Engineer: The target is bacterial small ribosomal subunit protein bS18: MNQTTTDKHCHFCVNQLDKVDWKDIPTLQRFMSHYNRIVPGRRTGLCAKHQRKVTRAIKRAREMGLMPFVRK

The starting design is a 76-residue minibinder: SLAEARRYRKRIKELKKLFAKYLADFDNASPARRRKVRQIEIEAAKLHKKLYPNDKTLQRLFDARIKQLEELVAAQ

In silico complex, binder last:
């Protein structure tokens, strides 16, 4: 059964990137809204694996103080 | 040293608890409360910077974040 909800290219799969680097703030910001919330997977085009890794990386970057947690 | 790093991590844990407490009510927070949250973020970023003294990438990232936060505190 082919995937029909994830026809968009996963950024990490296309670039053969298995690891999501929590220090790569510009890349992580691509998956954040202007409210500084994590964009849901249906809008990111990421596969389920990389959506989970991006979410964890963003949360780690917030905990390290490198990304804002609240909009402003 | 390991002892200094343990001290910094302990302080960061304390700051995370304070941050979480103040963040829970941030949308309705007074300007003074928002300023305090930003100051907590600045202190935590400075401590994180001390934890990774040899990581030039993290040093640049923490410096940029601290500058951004200080600008927010200065803005009225």
């Amino acid at each position: 059964m082919n995937q029909t909800t994830t026809d968009k290219h996963c950024h990490f799969c296309v670039n053969q990137l298995d690891k999501v680097d929590w220090k790569d703030i510009p890349t992580l910001q691509r998956f954040m809204s202007h409210y500084n919330r994590i964009v849901p997977g249906r809008r990111t085009g990421l596969c389920a694996k990389h959506q989970r890794k991006v979410t964890r990386a963003i949360k780690r970057a917030r905990e390290m103080g490198l990304m804002p947690f609240v909009r402003k | 040293s390991l002892a200094e790093a343990r001290r910094y991590r302990k302080r960061i844990k304390e700051l995370k608890k304070l941050f979480a407490k103040y963040l829970a009510d941030f949308d309705n927070a007074s300007p003074a409360r928002r300023r305090k949250v930003r100051q907590i973020e600045i202190e935590a970023a400075k401590l994180h910077k001390k934890l990774y003294p040899n990581d030039k990438t993290l040093q640049r990232l923490f410096d940029a974040r601290i500058k951004q936060l200080e600008e927010l505190v200065a803005a009225q």

Where do they meet?

Analyst: Binder His48 and Tyr52 lie against Met64, in a target helix. The binder's third helix covers target Trp22, Lys23, Met64 and Leu66, while binder Asp55 pairs with target Lys23 and binder Phe19 meets target Phe69. All structures and binding effects here are predictions, not experimental findings.

Engineer: The first round changes binder Lys16 to Arg, Arg38 to Glu, Tyr52 to Arg and Arg65 to Ile. Tyr52 rests on target Met64; the others graze target Glu63, Lys72 and Gly65 through Pro68, respectively. Do these mutations disrupt association?

Analyst: Yes, predicted association is severely disrupted. No reliable pose emerges. A charge beside the target's nonpolar Met64 may be costly, but no mutation is isolated.

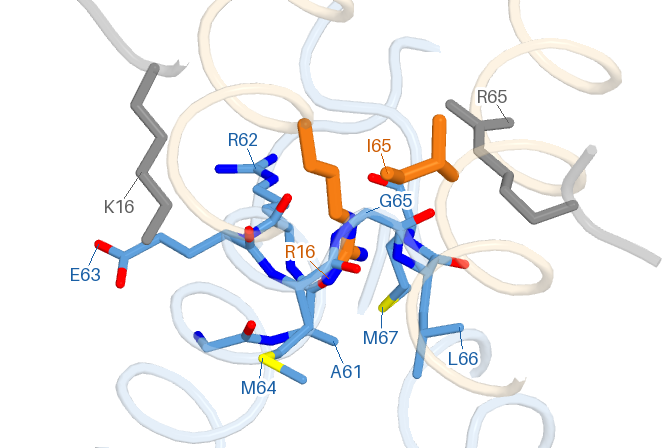
Arg65 to Ile and Lys16 to Arg, overlaid on the earlier pose near target Arg60 through Met67, with old side chains gray, new ones orange and target residues blue. In every panel, a dashed line is a polar contact in that particular model; the text goes by what most predictions agree on, which may be fewer bonds.

Engineer: Next come Leu23 to Met, Arg38 to Glu and Leu61 to Trp. Leu23 brushes target Phe69 and Val70, Arg38 brushes target Lys72, and Leu61 sits against target Lys23 and Leu66. True or false: binding weakens.

Analyst: True, it is predicted to become far weaker. The binder cannot be placed confidently; tryptophan may be too bulky for the leucine's space.

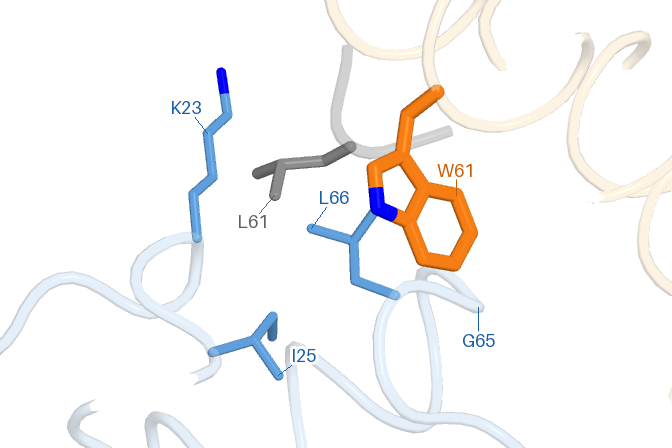
Leu61 to Trp beside target Lys23, Ile25, Gly65 and Leu66.

Engineer: Now take Ala3 to Asp, Arg35 to Lys, Arg38 to Tyr and Leu61 to Ile. Only Leu61 has firm contacts, with target Lys23 and Leu66. Is this variant predicted to bind more strongly?

Analyst: No, it appears to bind much more weakly. Its pose is uncertain. Isoleucine branches nearer the backbone and might fit poorly, though the other mutations could contribute.

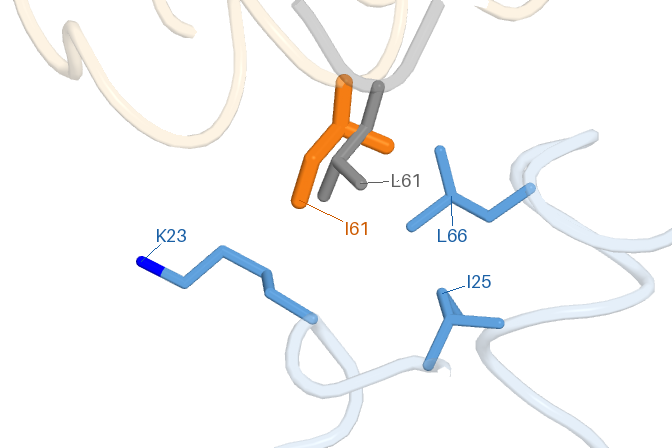
Leu61 to Ile beside target Lys23, Ile25 and Leu66.

Engineer: Arg38, in the binder's second helix, only skims target Lys72. Is Arg38 to Pro alone an improvement on the parent sequence, the best so far?

Analyst: No, a predicted step backward. There is no dependable pose. Proline lacks a backbone hydrogen-bond donor and probably disturbs the helix.

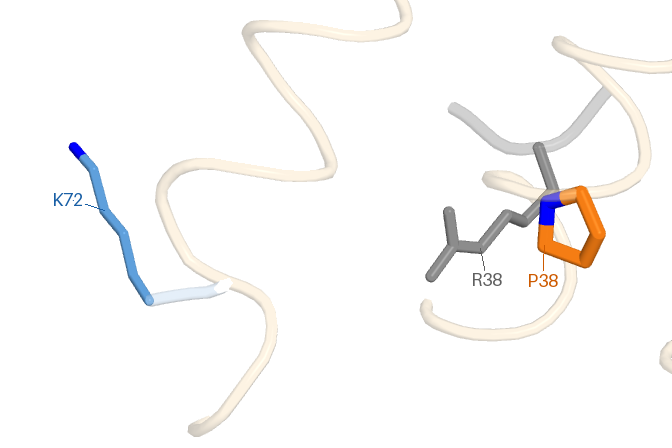
Arg38 to Pro near target Lys72.

Engineer: Binder His48 leans on target Met64 and hydrogen-bonds to its backbone. Does His48 to Val disrupt association?

Analyst: Yes, modelled association is disrupted. The placement is unresolved, but valine's short side chain cannot make that hydrogen bond and probably covers less of the methionine.

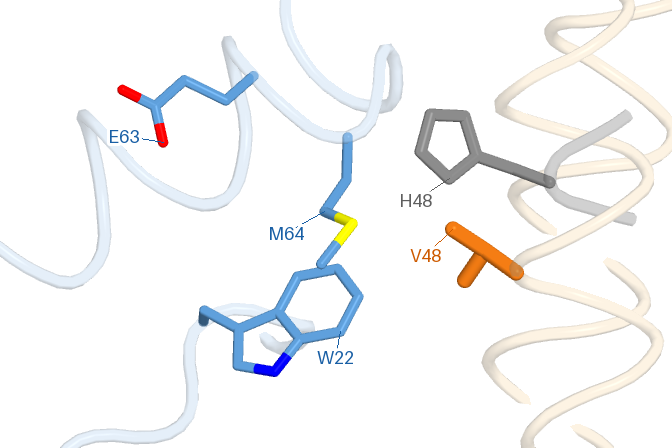
His48 to Val near target Trp22, Glu63 and Met64.

Engineer: True or false: Arg38 to Asp, reversing the charge that skims target Lys72, makes a weaker binder.

Analyst: False; predicted binding barely shifts. Binder Asp38 and Glu41 both gain salt bridges to target Arg71, perhaps offset by the cost of shedding water. The mutation is not kept.

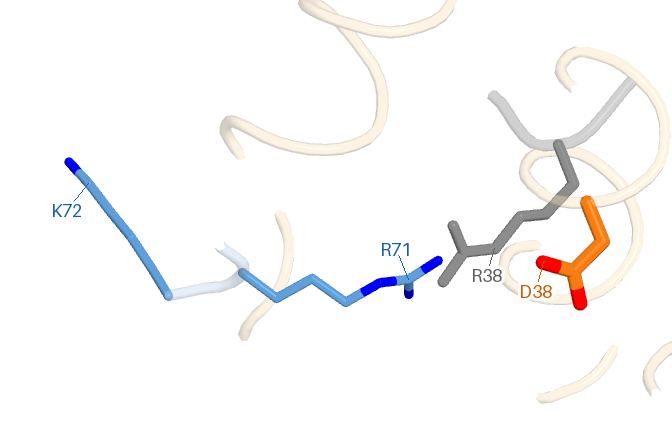
Arg38 to Asp with target Arg71 and Lys72.

Engineer: Asp27, in a binder loop, has no steady target contact. Is the Asp27 to Trp variant predicted to bind more strongly?

Analyst: No, it appears comparable. The tryptophan lies against target Tyr35, Arg71 and Lys72, and the residue hydrogen-bonds to the backbones of the latter two. Why these contacts bring no gain is unclear. The parent sequence stays.

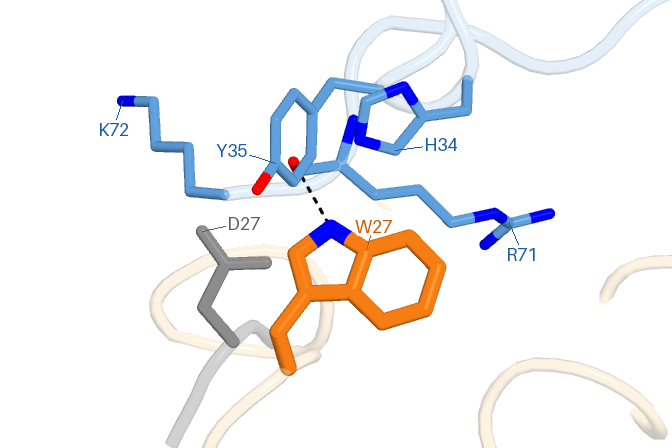
Asp27 to Trp near target Tyr35, Arg71 and Lys72, with the old binder overlaid on the new pose.

Engineer: This round combines Tyr52 to Leu, Leu58 to Gln and Phe62 to Trp. Together, the old residues cover target Trp22, Lys23, Met64 and Leu66. Is it an improvement?

Analyst: No, a large predicted step backward. No trustworthy pose results. Changing shape and adding polarity together probably spoils this largely hydrophobic patch.

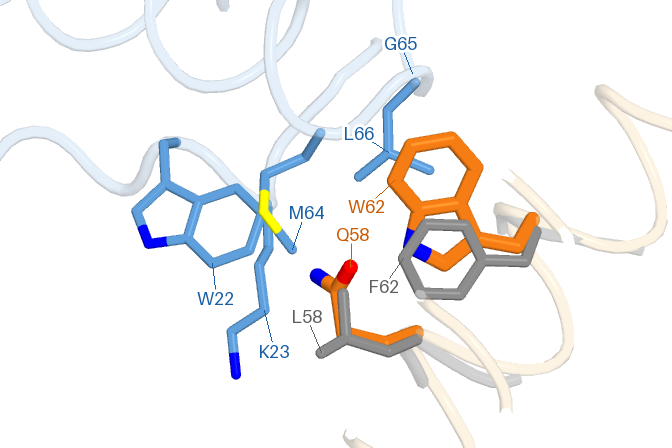
Leu58 to Gln and Phe62 to Trp, overlaid on the earlier pose by target Trp22, Lys23, Met64 and Leu66.

Engineer: Binder Leu23 grazes target Phe69 and Val70, while binder His48 and Phe62 share target Met64. Do Leu23 to Val, His48 to Tyr and Phe62 to Ala disrupt association?

Analyst: Yes, association is predicted to suffer. The pose is uncertain; alanine may leave a gap over target Met64 and Leu66, though its effect is not separated.

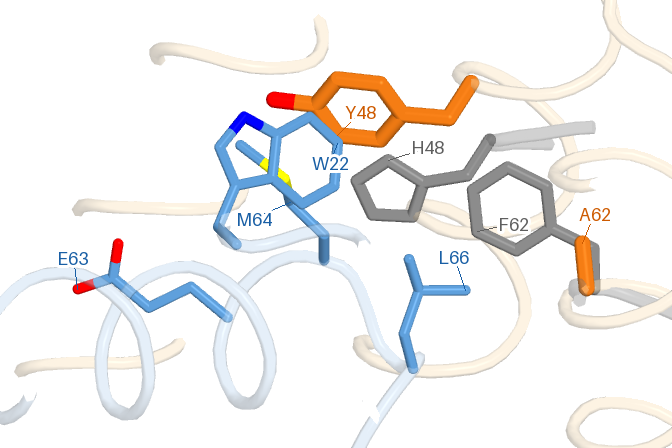
His48 to Tyr and Phe62 to Ala near target Trp22, Glu63, Met64 and Leu66.

Engineer: Phe19, in the binder's first helix, presses against target Phe69. True or false: Phe19 to Asn weakens binding.

Analyst: False, predicted binding becomes stronger, and Asn19 enters the parent sequence. It makes no steady target contact, so the contacts do not explain the gain.

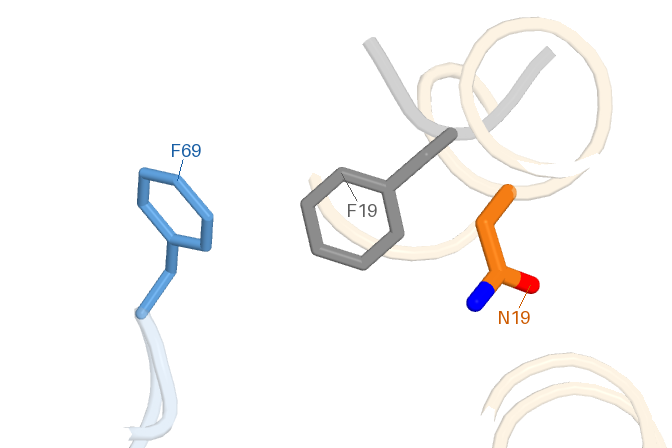
Phe19 to Asn beside target Phe69.

Engineer: Next are Phe26 to Tyr, Arg34 to Gln and Ala45 to Val. Phe26, in a loop, touches target Val70; the others, in the second helix, have no steady partner. Is stronger binding predicted?

Analyst: Yes, it appears far stronger, and all three carry forward. Binder Tyr26 lies against target Arg71, and Val45 reaches target Gly65. The backbones of binder Leu23 and Tyr26 hydrogen-bond to that of target Lys72, and binder Arg65 settles on target Leu66. Gln34 stays out of contact. Valine may fill space beside the glycine, which has no side chain, but the credit belongs to the set.

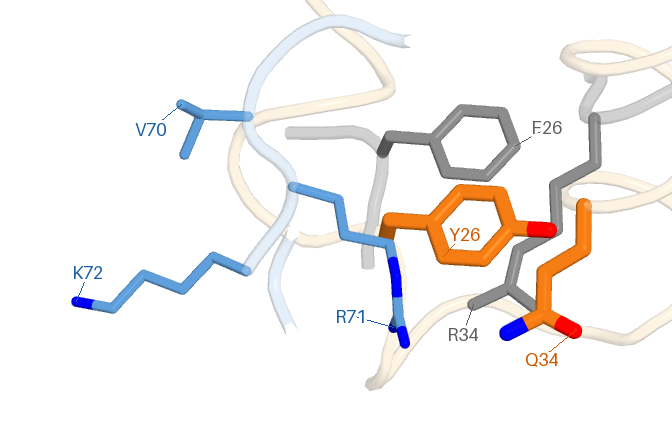
Phe26 to Tyr and Arg34 to Gln, with target Val70, Arg71 and Lys72.

Engineer: Binder Arg38 now has no steady target contact. Does Arg38 to Tyr improve on this parent sequence?

Analyst: No, it is a predicted step backward. Tyr38 finds no partner either. Binder Asn19 and Glu41 reach target Phe69, but hydrogen bonds to the backbones of target Glu63 and Lys72 are lost, suggesting an indirect shift in how the binder sits.

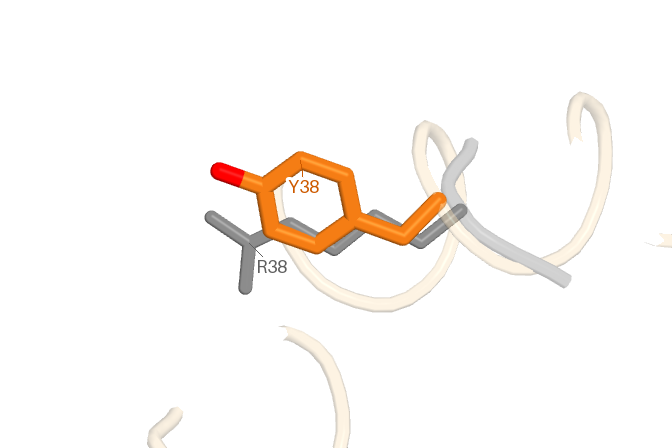
Arg38 to Tyr, with no target residue close enough to draw.

Engineer: Consider Ala24 to Leu, Tyr52 to Ile, Asp55 to Ala and Leu58 to Lys. In order, the old residues graze target Lys72, cover its Met64, form a salt bridge with its Lys23, and rest on its Trp22 and Lys23. Is association disrupted?

Analyst: Yes, severely, in the prediction. The binder has no reliable placement. Removing an acid and adding a lysine beside target Lys23 plausibly turns attraction into repulsion.

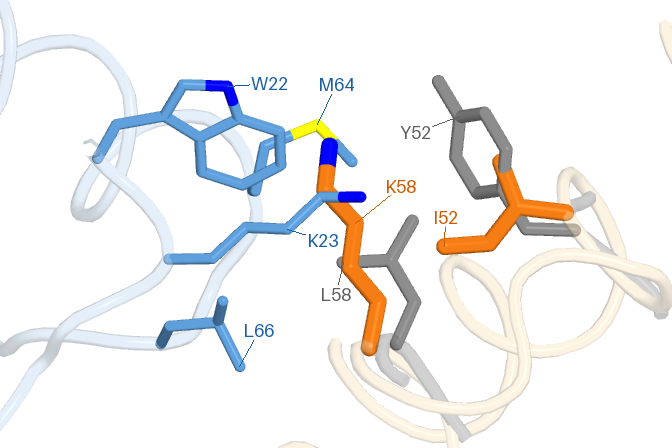
Leu58 to Lys and Tyr52 to Ile, overlaid on the earlier pose by target Trp22, Lys23, Met64 and Leu66.

Engineer: Now come Leu23 to Ala, Tyr26 to Phe, Arg38 to Tyr and His48 to Phe. Leu23 and Tyr26 bond to the backbone of target Lys72, and Arg38 is free. His48 touches target Met64 and now bonds to the backbone of target Glu63. True or false: binding weakens.

Analyst: False, it is predicted to strengthen, and all four join the parent sequence. Phe48 covers target Met64 and Gly65, while Ala23 and Phe26 meet target Arg71, which Tyr38 only brushes. Binder Asn19 and Glu41 reach target Phe69. Binder Asp25 gains a backbone hydrogen bond to target Lys72, while binder Asp27 loses its own, along with a salt bridge to target Arg71. A nonpolar ring may suit the methionine, but Phe48 is not isolated. Tyr38, unfavorable alone, may simply be carried along.

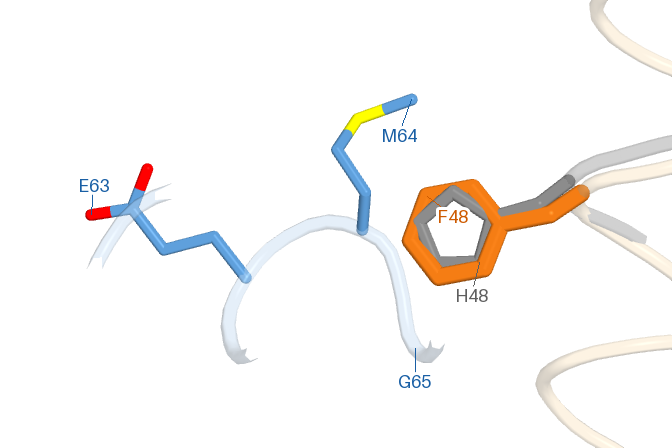
His48 to Phe with target Glu63, Met64 and Gly65.

Engineer: Binder Phe26 rests on target Arg71. Is Phe26 to Tyr alone predicted to bind more strongly?

Analyst: No, it appears comparable, so Phe26 stays. Tyrosine keeps that contact and adds a backbone hydrogen bond to target Lys72. The shared ring probably matters more than the hydroxyl.

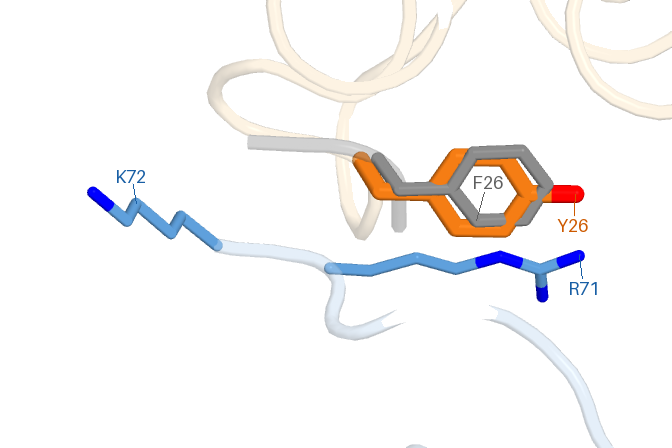
Phe26 to Tyr beside target Arg71 and Lys72.

Engineer: Take Asn19 to Ile, Ala23 to Tyr, Phe26 to Gln and Tyr52 to Val. Asn19 touches target Phe69, Ala23 and Phe26 share target Arg71, and Tyr52 covers target Met64. Is this an improvement?

Analyst: No, a predicted step backward. Ile19 still meets target Phe69, but Tyr23 only grazes target Val70 and Lys72, and Gln26 and Val52 lose steady contact. The salt bridge from binder Glu41 to target Arg71 also goes. Losing the rings at 26 and 52 may loosen both ends of the interface.

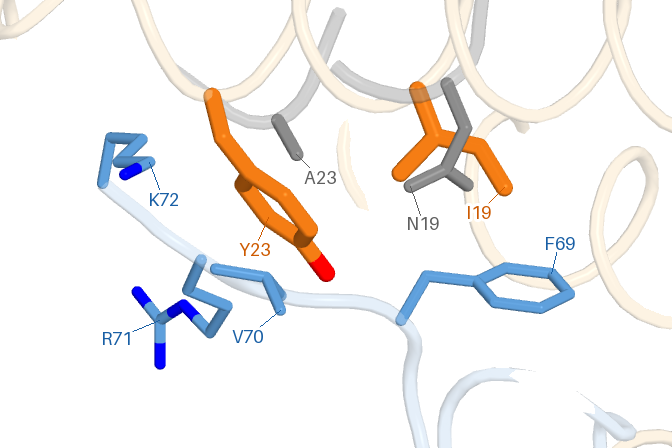
Ala23 to Tyr and Asn19 to Ile near target Phe69 through Lys72.

Engineer: Binder Phe48 covers target Met64 and Gly65, while binder Ser1 and Arg60 have no steady partners. Do Ser1 to Asp, Phe48 to Lys and Arg60 to Lys disrupt association?

Analyst: Yes, predicted association falls sharply. Lys48 still touches target Met64, but contacts with target Phe69, Arg71 and Lys72 are lost, despite binder Asp27 regaining its salt bridge. Asp1 and Lys60 remain off the interface, making the charge at 48 the likeliest cause.

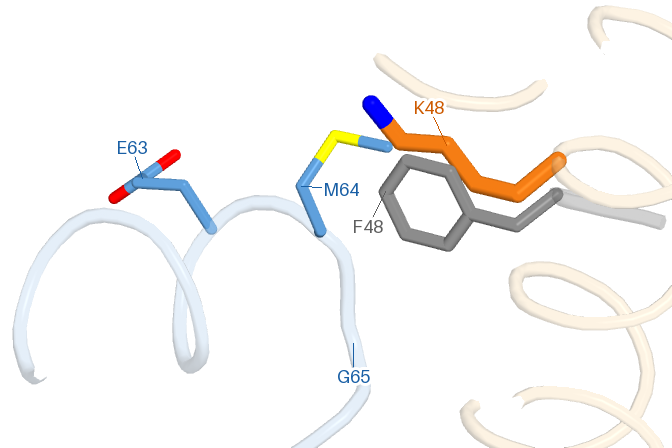
Phe48 to Lys with target Glu63, Met64 and Gly65.

Engineer: Next are Glu41 to Phe, Phe48 to Leu and Leu61 to Met. Glu41 touches target Phe69 and pairs with its Arg71, Phe48 covers its Met64 and Gly65, and Leu61 meets its Lys23 and Leu66. True or false: binding weakens.

Analyst: True, it is predicted to become far weaker. No convincing pose remains. Phenylalanine cannot keep the salt bridge, and the other replacements may fit poorly despite being hydrophobic.

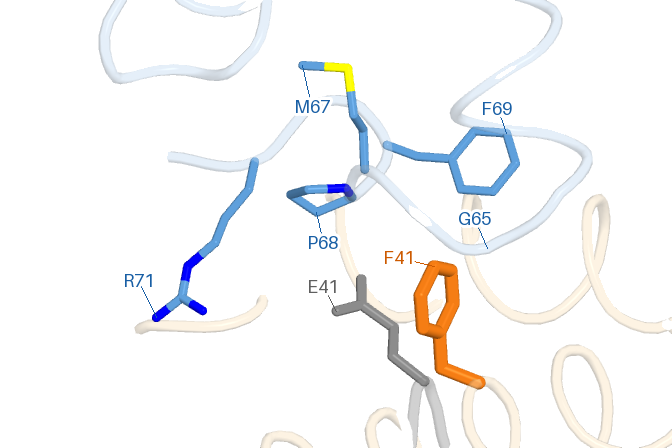
Glu41 to Phe near target Gly65, Met67, Pro68, Phe69 and Arg71.

Engineer: Which design is best overall?

Analyst: The one carrying Phe19 to Asn, Leu23 to Ala, Arg34 to Gln, Arg38 to Tyr, Ala45 to Val and His48 to Phe, predicted to bind far better than the start: SLAEARRYRKRIKELKKLNAKYAADFDNASPARQRKVYQIEIEAVKLFKKLYPNDKTLQRLFDARIKQLEELVAAQ

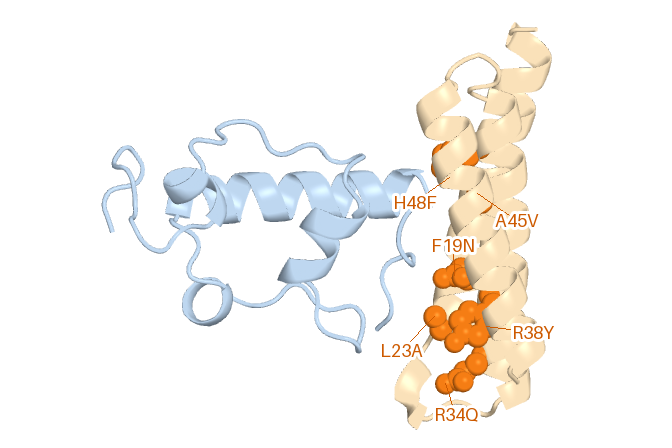
The whole final complex, with the target pale blue, the binder pale orange and side chains that differ from the start as orange spheres.

Engineer: What does this target want from a binder?

Analyst: The predictions favor closely fitted, mostly nonpolar cover over target Trp22, Lys23 and Met64 through Leu66. The binder supplies it with valine at 45, aromatic rings at 48, 52 and 62, and leucines at 58 and 61, while Asp55 pairs with target Lys23. Along target Phe69 through Lys72, they favor binder Asn19 over phenylalanine, a ring at 26, and Glu41 opposite target Arg71. Many of these preferences rest on grouped mutations and remain tentative.

They disfavor proline in the second helix, valine at 48, and combinations that put charge or different shapes into the nonpolar patch. Extra contacts with target Arg71 and Lys72 do not by themselves improve predicted binding.